# Substitutions in an antibody Fv directed at a Nudix hydrolase domain-containing protein

Target, a bacterial Nudix hydrolase domain-containing protein: MTPRVSCVFVCHDGGGEILLAKRSVRARDEPGTWDTGAGALEFGETFEQAVTREVGEEYGTAAHAIELLGVRNVLRPGSHWVALVFSVRVERAAVVNGEPHKFDELGWFRLDALPHPLHSQLPASLALLSRPAQG

Starting Fv, numbered sequentially along each chain: VH: DVQLVESGGGLVQPGGSRKLSCAASGFDISGYLMHWVRQAPEKGLEWVAYINLYTDEKYYADTVKGRFTISRDNPKNTLFLQMTSLRSEDTAMYYCARATLIDFFRGFHMDVWGAGTTVTVSS VL: DIQLTQSPASLAVSLGQRVTISCRASESLLSNGNNYLQWYQQKPGQPPKLLIYAASNLASGVPARFSGSGSGTDFSLNIHPVEEDDIAMYFCQQNLKRPLTFGGGTKLEIK

Structure prediction before any mutation:
Amino acid sequence: MTPRVSCVFVCHDGGGEILLAKRSVRARDEPGTWDTGAGALEFGETFEQAVTREVGEEYGTAAHAIELLGVRNVLRPGSHWVALVFSVRVERAAVVNGEPHKFDELGWFRLDALPHPLHSQLPASLALLSRPAQG
Amino acid sequence: DVQLVESGGGLVQPGGSRKLSCAASGFDISGYLMHWVRQAPEKGLEWVAYINLYTDEKYYADTVKGRFTISRDNPKNTLFLQMTSLRSEDTAMYYCARATLIDFFRGFHMDVWGAGTTVTVSS
Amino acid sequence: DIQLTQSPASLAVSLGQRVTISCRASESLLSNGNNYLQWYQQKPGQPPKLLIYAASNLASGVPARFSGSGSGTDFSLNIHPVEEDDIAMYFCQQNLKRPLTFGGGTKLEIK
């Protein structure tokens, strides 16, 4: 009944490449598509705490320079998510697949050379990269 | 061989319409911010509009809002500017430009520009 | 809208000298440790070419004799040594807020 909050994190190496994960062929939703990482905000967490925890769980590394890019109100049949989309710097050499049951593959990509197929929500998250820091 | 080539300029009467095209080669425009920037004779540069990467979100300068429409055709790798209700102050060289993410912390910067096409609005 | 004021409007210098072009913003361009200020060169009859992004970073292929400095509201483009190829208009530009805006330009000539 209540909208849930998701923290979506566009991880990058500080240069022009972003980190994407190929969703498992066993995923309930959009198997085999490439997407960012994400996780639900837990009771009592700040946004920074949630992003740091989820980056650690999914990618096995620390999160730096966490910055809110924007907020998306995502309504789909049977679900309602408020998606907070962050940019996050990670140390490229420290990244590992921390959830091999959820992700078949990780990869680094330029915005003009993305892998296919993309998760349906990924383009909207990436479009937030062009928004100025001042809202 | 990254290149942008504008076309469609020319002489037009006040109140008239014109559609500019910008053909891109060497890269896919869908992954870039695509801009129109104009330069009136003996004046500086004025940003006109951009269309966001991967979406159809569009942003306009107040001087053209409601009269100009930016669009793109990704299969044809072509950016457009549809201009209507043209005024003498719209007379300018019109450039298209792509903006790229040179490094992540510093946003998108216009790194490649076309040679421009001239629109002259005169009675 | 953020207004950018360049000075001087024009100047002429001898080959080998140092040129400093100023750009002042009507509000700070610093956000989260980054300055949202670019410099472009426009040679006669040509489109603008990116020289400097984020106040101080050289764009690819730009000679090291170009440099940018400043933060907040006050920025400078420095050219040293000046060469014949540097005859151009120079523009600063901000991308912190829409609408994106440019300075009025500085014309550089060689004596």
């Amino acid at each position: 009944m209540t909208p849930r909050v998701s923290c979506v994190f566009v991880c990058h190496d500080g240069g022009g490449e972003i980190l994407l994960a190929k969703r498992s062929v066993r995923a309930r939703d959009e198997p085999g598509t490439w997407d960012t990482g994400a996780g639900a905000l837990e009771f009592g967490e700040t946004f920074e705490q949630a992003v740091t925890r989820e980056v650690g769980e999914e990618y096995g590394t620390a999160a730096h320079a966490i910055e809110l890019l924007g907020v998306r109100n995502v309504l789909r049949p049977g679900s309602h998510w408020v998606a907070l989309v962050f940019s996050v710097r990670v140390e490229r050499a420290a990244v590992v697949n921390g959830e091999p049951h959820k992700f078949d593959e990780l990869g680094w990509f330029r915005l003009d050379a993305l892998p296919h197929p993309l998760h349906s929500q990924l383009p909207a998250s990436l479009a937030l990269l062009s928004r100025p820091a001042q809202g | 061989d990254v290149q942008l080539v504008e076309s469609g300029g020319g002489l037009v009467q006040p109140g008239g319409s014109r559609k500019l095209s910008c053909a891109a080669s060497g890269f896919d425009i869908s992954g870039y911010l695509m801009h129109w920037v104009r330069q009136a004779p003996e004046k500086g540069l004025e940003w006109v509009a951009y269309i966001n990467l991967y979406t159809d979100e569009k942003y306009y300068a107040d001087t053209v809002k409601g009269r100009f429409t930016i669009s793109r055709d990704n299969p044809k790798n072509t950016l457009f500017l549809q201009m209507t209700s043209l005024r003498s102050e719209d007379t300018a060289m019109y450039y298209c430009a792509r903006a790229t993410l040179i490094d992540f912390f510093r946003g998108f910067h216009m790194d490649v520009w076309g040679a421009g096409t001239t629109v002259t609005v005169s009675s | 809208d953020i207004q950018l004021t360049q000075s001087p409007a024009s100047l002429a210098v001898s080959l080998g000298q140092r040129v400093t072009i100023s750009c002042r913003a009507s509000e700070s361009l610093l956000s989260n440790g980054n300055n949202y200020l670019q410099w472009y060169q426009q040679k006669p009859g040509q489109p603008p070419k990116l020289l400097i992004y984020a106040a101080s970073n050289l764009a690819s292929g730009v000679p090291a004799r170009f440099s940018g400095s400043g933060s907040g509201t006050d920025f400078s483009l420095n050219i040293h040594p000046v060469e014949e190829d540097d005859i151009a208009m120079y523009f600063c530009q901000q991308n912190l807020k829409r609408p994106l805006t440019f300075g009025g330009g500085t014309k550089l000539e060689i004596k």

All structures and binding effects described here were computed, not measured.

## Heavy CDR-H2 and the light-chain loops

Design 1 introduced heavy L53R+Y54D. L53 had rested on target A127, while Y54 lay against target L114, P123 and L126 and hydrogen-bonded to the L111 backbone. Predicted target engagement was greatly reduced relative to the reference, at this point the starting Fv. No reliable binding mode emerged, plausibly because two charges were brought to a nonpolar surface.

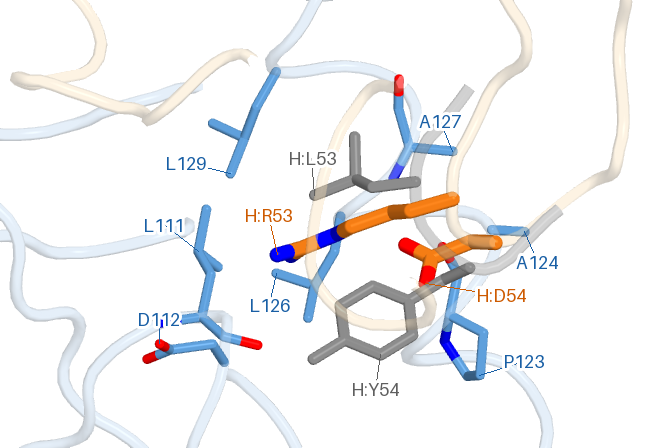
Heavy L53R+Y54D overlaid on the reference pose near target L111, P123, L126 and A127, with old side chains gray, new ones orange and target residues blue. Only one of the repeated predictions is pictured each time, with dashes for its possible hydrogen bonds; the description keeps to bonds found in a majority of the models.

Design 2 carried light N32D+L96T. N32 had hydrogen-bonded to target E67, and L96 had contacted target Q134. Binding after these substitutions was predicted to be weaker. T96 kept its contact and added backbone hydrogen bonds to target A133 and Q134, but D32 placed a negative charge beside E67, a likely source of repulsion. Heavy F104 also lost its backbone hydrogen bonds to target G14 and G15.

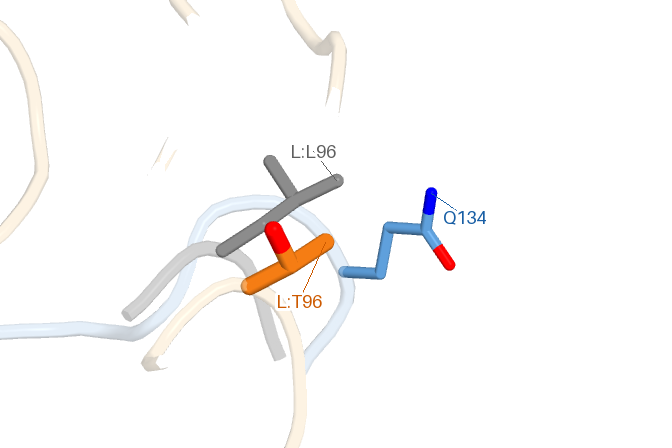
Light L96T beside target Q134.

Design 3 combined heavy L33F with light K97R. L33 had sat against target S130, whereas K97 only grazed target P132 and Q134. For this variant, computed affinity fell steeply. The complex could not be modelled with confidence. A phenyl ring may have been too bulky beside S130, although the two substitutions were not separated.

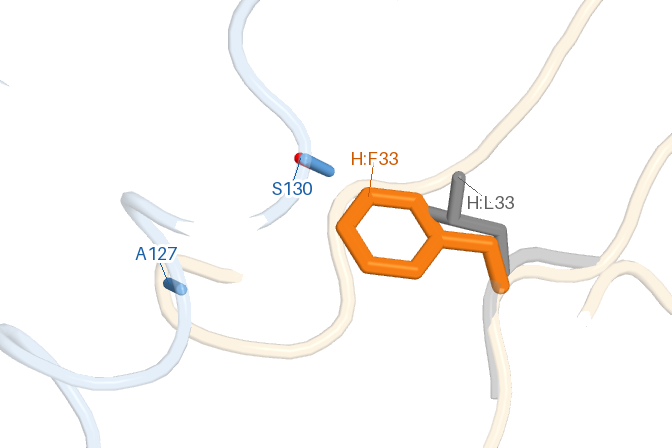
Heavy L33F overlaid on the reference pose beside target A127 and S130.

Design 4 introduced heavy N52I+L53K. Both original residues had touched target A127, and N52 had also hydrogen-bonded to the A127 backbone and to target S130. The pair was predicted to worsen binding greatly, and no dependable pose was found. Isoleucine cannot form side-chain hydrogen bonds, and lysine put a charge against a helical alanine; either could have contributed.

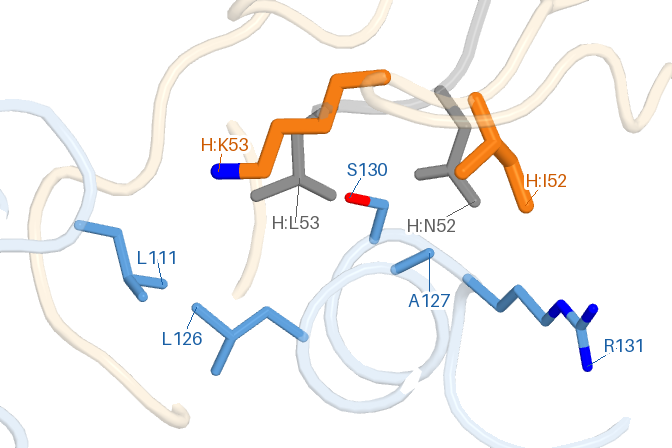
Heavy N52I+L53K near target L126, A127 and S130.

## Heavy CDR-H3 and the surrounding loops

Design 5 paired heavy D103E with light Y36E. D103 had only brushed target G14 and G15, and Y36 had lain at the edge of target A133. The predicted effect on engagement was a reduction. Neither glutamate held a stable target contact. Heavy E57 gained a salt bridge to target R131, but heavy F104 lost its backbone hydrogen bond to G14 and heavy F105 left target A65, suggesting an indirect effect on how CDR-H3 was seated.

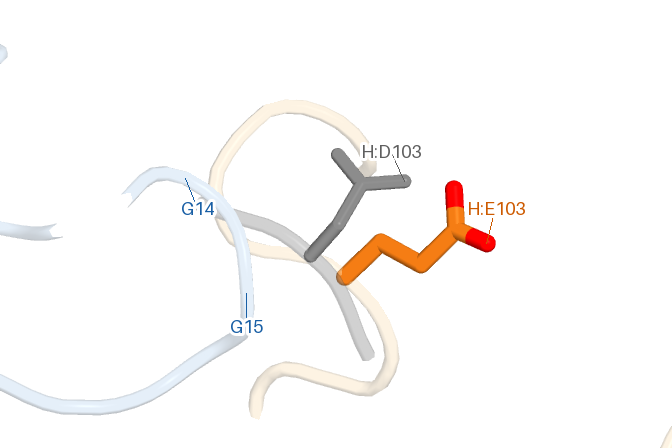
Heavy D103E beside target G14 and G15.

Design 6 carried heavy Y54W+F104D. Y54 had occupied the target patch around L114, P123 and L126. F104 had lain against target H12, G14, S87 and L129, with backbone hydrogen bonds to G14 and G15. Modelled binding after these substitutions was much weaker, with no credible pose. Exchanging a well-packed ring for a small acid probably removed substantial nonpolar contact, and the larger tryptophan may also have fitted poorly.

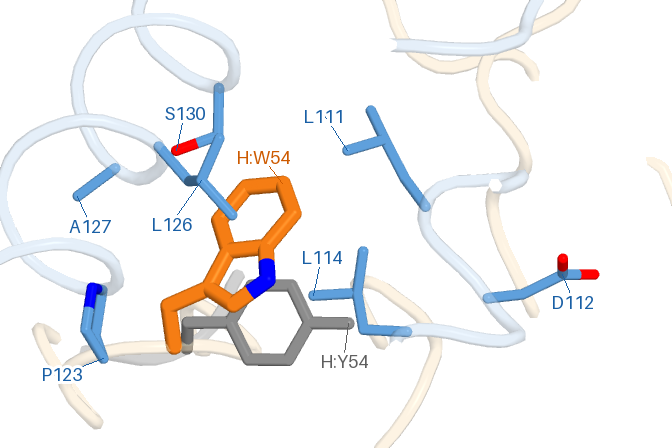
Heavy Y54W near target L111, L114, P123 and L126.

Design 7 combined heavy N52I with light L96F. N52 had supplied hydrogen bonds to target A127 and S130, and L96 had touched target Q134. For this variant, predicted affinity fell. I52 still touched A127 but made neither hydrogen bond, and heavy T55 lost its A127 contact. F96 lay against target A133 and Q134 and formed backbone hydrogen bonds with both, while heavy F104 left target G14. The missing N52 bonds were a plausible cost. Because a pose survived here, L53K probably added to the larger decline in design 4.

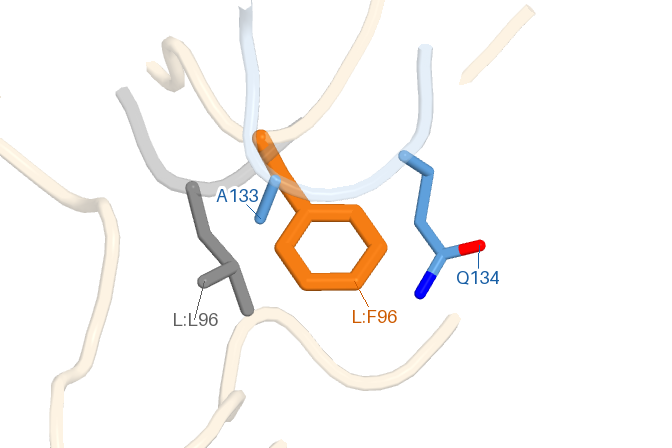
Light L96F beside target A133 and Q134.

## Heavy-chain contacts around the target helix and light CDR-L1

Design 8 introduced heavy T55R+F108L. T55 had rested on target A127, and F108 had spanned target L111, L129 and S130. The pair was expected to worsen binding severely, and its placement on the target was uncertain. Leucine may have covered too little of the surface beneath the ring, or the long, charged arginine may have been ill suited to A127.

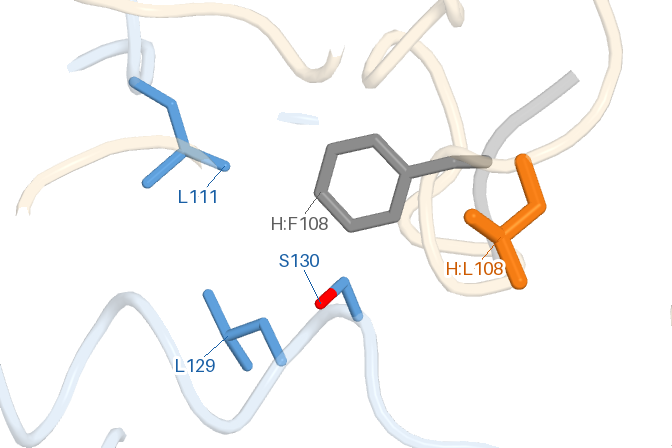
Heavy F108L overlaid on the reference pose among target L111, L129 and S130.

Design 9 carried heavy L33N+Y54F. L33 had contacted target S130, and Y54 had combined nonpolar packing with a hydrogen bond to the target L111 backbone. Computed engagement was far below that of the reference. No reliable complex was obtained, so this design alone could not distinguish the cost of a polar residue at 33 from that of removing the hydroxyl at 54.

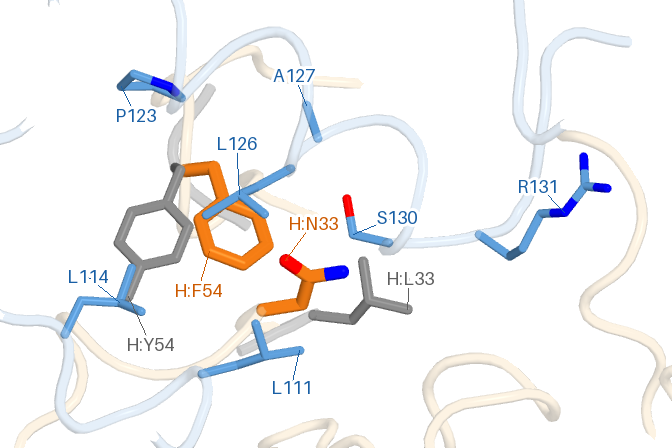
Heavy L33N+Y54F near target L111, L114, P123, L126 and S130.

Design 10 paired heavy L53G with light S31D. L53 had covered target A127, while S31 made only glancing contact with target A133 and Q134. Binding after these substitutions was predicted to be much weaker, without a trustworthy pose. Glycine removed the packing side chain and may have loosened CDR-H2. The aspartate, next to light N32, may also have been repelled by target E67.

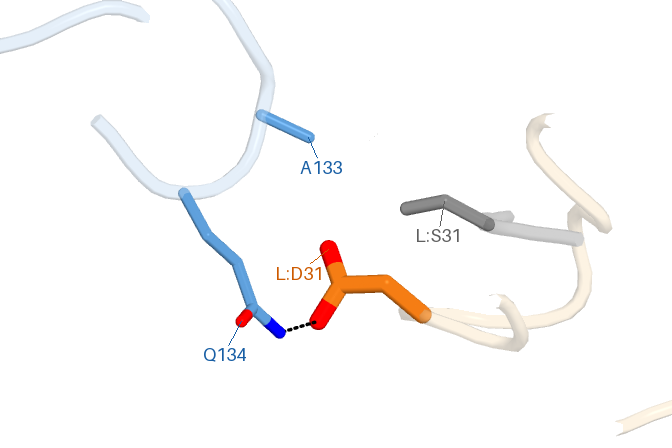
Light S31D beside target A133 and Q134.

## The heavy- and light-chain periphery and the target loops

Design 11 introduced heavy G31T+I102K. G31 had scarcely reached target L111, and I102 had skimmed target G15 and G16. For this variant, predicted affinity rose, and it became the reference. T31 packed against target D112, whereas K102 remained marginal. Heavy F104 gained contact with target I18, and heavy F108 lost contact with L111. Adding a side chain at 31 may have filled unused space, but neither substitution was tested alone.

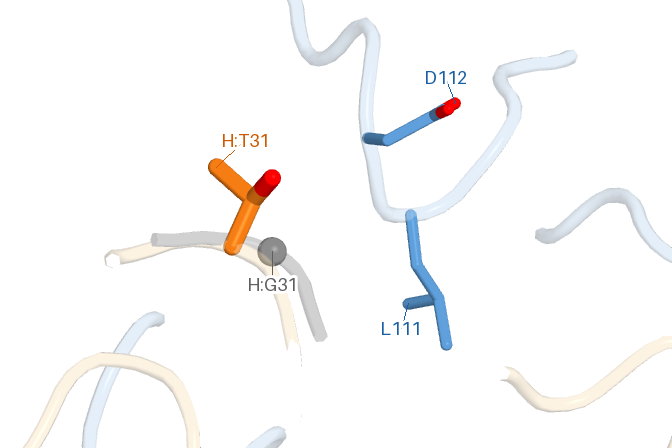
Heavy G31T beside target L111 and D112.

Design 12 added heavy Y54F and light S31R. Y54 had hydrogen-bonded to the target L111 backbone alongside its ring contacts, and S31 had been at the margin of target A133 and Q134. The pair was predicted to improve binding and was carried forward. F54 gave up the hydrogen bond but stayed on target L114, P123 and L126. R31 touched A133 and formed a salt bridge with target E67, a possible source of the gain. The hydroxyl at 54 thus appeared dispensable, making L33N the likelier liability in design 9, although the backgrounds differed.

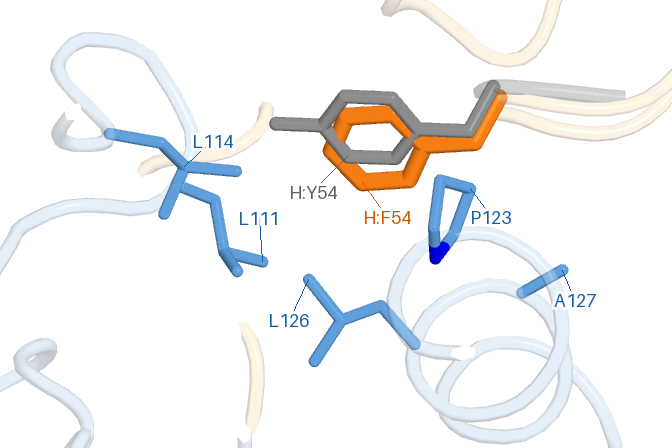
Heavy Y54F near target L111, L114, P123 and L126.

Design 13 added heavy F105E and light R98L. In the reference, F105 lay against target H12, G14 and G15, and R98 sat near the similarly charged target R131. Predicted engagement improved, and this design became the reference. E105 hydrogen-bonded to H12 and to the backbone of G14, G15 and G16, despite the nearby acidic target D13. Heavy R106 also bonded to the G14 backbone, and heavy Y59 reached target P132. L98 made only slight contact with target A133 to G135. A carboxylate suits the exposed backbone amides of a glycine-rich loop, and leucine removed a likely repulsion, so both may have helped, even though light R31 now approached R131.

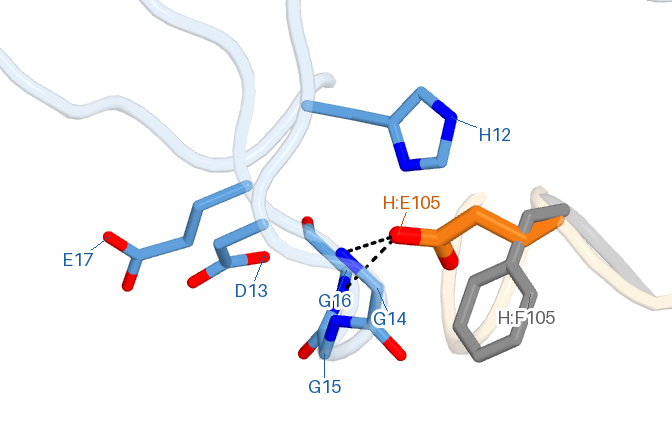
Heavy F105E beside target H12, D13, G14, G15 and G16.

Design 14 introduced heavy F54L and light L98Y. F54 had covered target L114, P123 and L126, and L98 had just reached target A133 to G135. Binding after these substitutions was predicted to weaken, and the reference was retained. L54 kept the same partners and Y98 met target P132, but the pose shifted. Heavy T31 and Y32 gained contact with target D112, while heavy L53, L101 and F104 lost contact with target A127, D112 and G16, respectively. Either the smaller leucine or the bulkier tyrosine could have caused the shift.

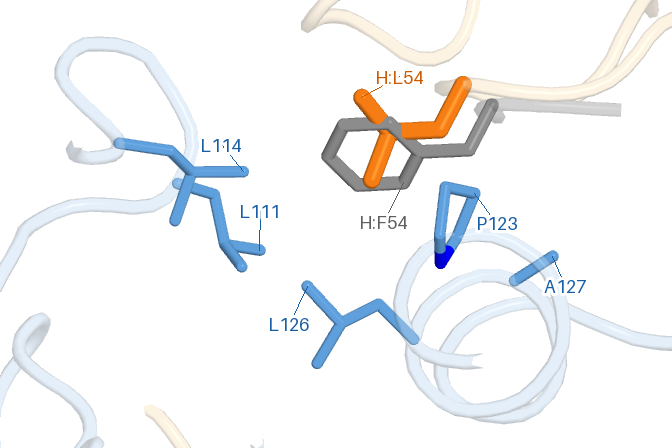
Heavy F54L near target L114, P123 and L126.

## The final interface

Design 13 was the best overall, with a confidently modelled interface and far better predicted binding than the starting Fv. It carried heavy G31T+Y54F+I102K+F105E and light S31R+R98L.

Final Fv: VH: DVQLVESGGGLVQPGGSRKLSCAASGFDISTYLMHWVRQAPEKGLEWVAYINLFTDEKYYADTVKGRFTISRDNPKNTLFLQMTSLRSEDTAMYYCARATLKDFERGFHMDVWGAGTTVTVSS VL: DIQLTQSPASLAVSLGQRVTISCRASESLLRNGNNYLQWYQQKPGQPPKLLIYAASNLASGVPARFSGSGSGTDFSLNIHPVEEDDIAMYFCQQNLKLPLTFGGGTKLEIK

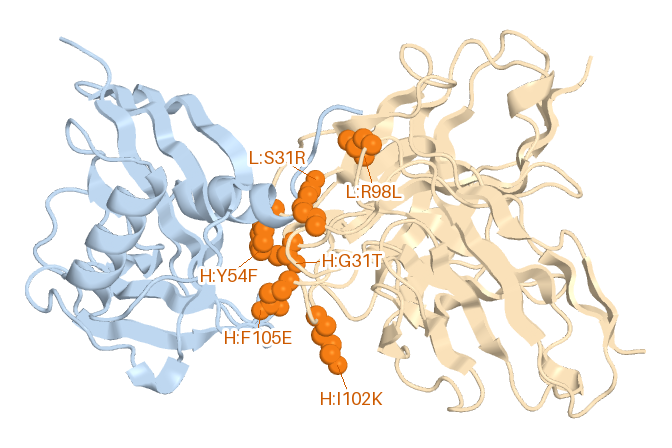
The final complex, with the target pale blue, the binder pale orange and side chains that differ from the start shown as orange spheres.

Because substitutions were always paired, preferences at single positions remained inferences. Along the target helix, the predictions favored hydrogen bonds from heavy N52 to A127 and S130, uncharged heavy L53 and T55 against A127, and a phenyl ring at heavy 54 over L114, P123 and L126. They also favored retaining heavy L33, with heavy L101, F104 and F108 providing nonpolar cover around target L111 and L129.

At the target's G14–G16 loop, the predictions favored a hydrogen-bond acceptor such as heavy E105. Near target E67, they favored neutral or basic residues, namely light N32 and R31, although R31 lay against target R131 in the final model and no longer showed its salt bridge. A neutral leucine at light 98 was preferred near R131. The combinations to avoid on these predictions were those that put charges at heavy 53–55, removed the rings at heavy 54, 104 or 108, replaced heavy L33 or N52, or placed acids at light 31 or 32.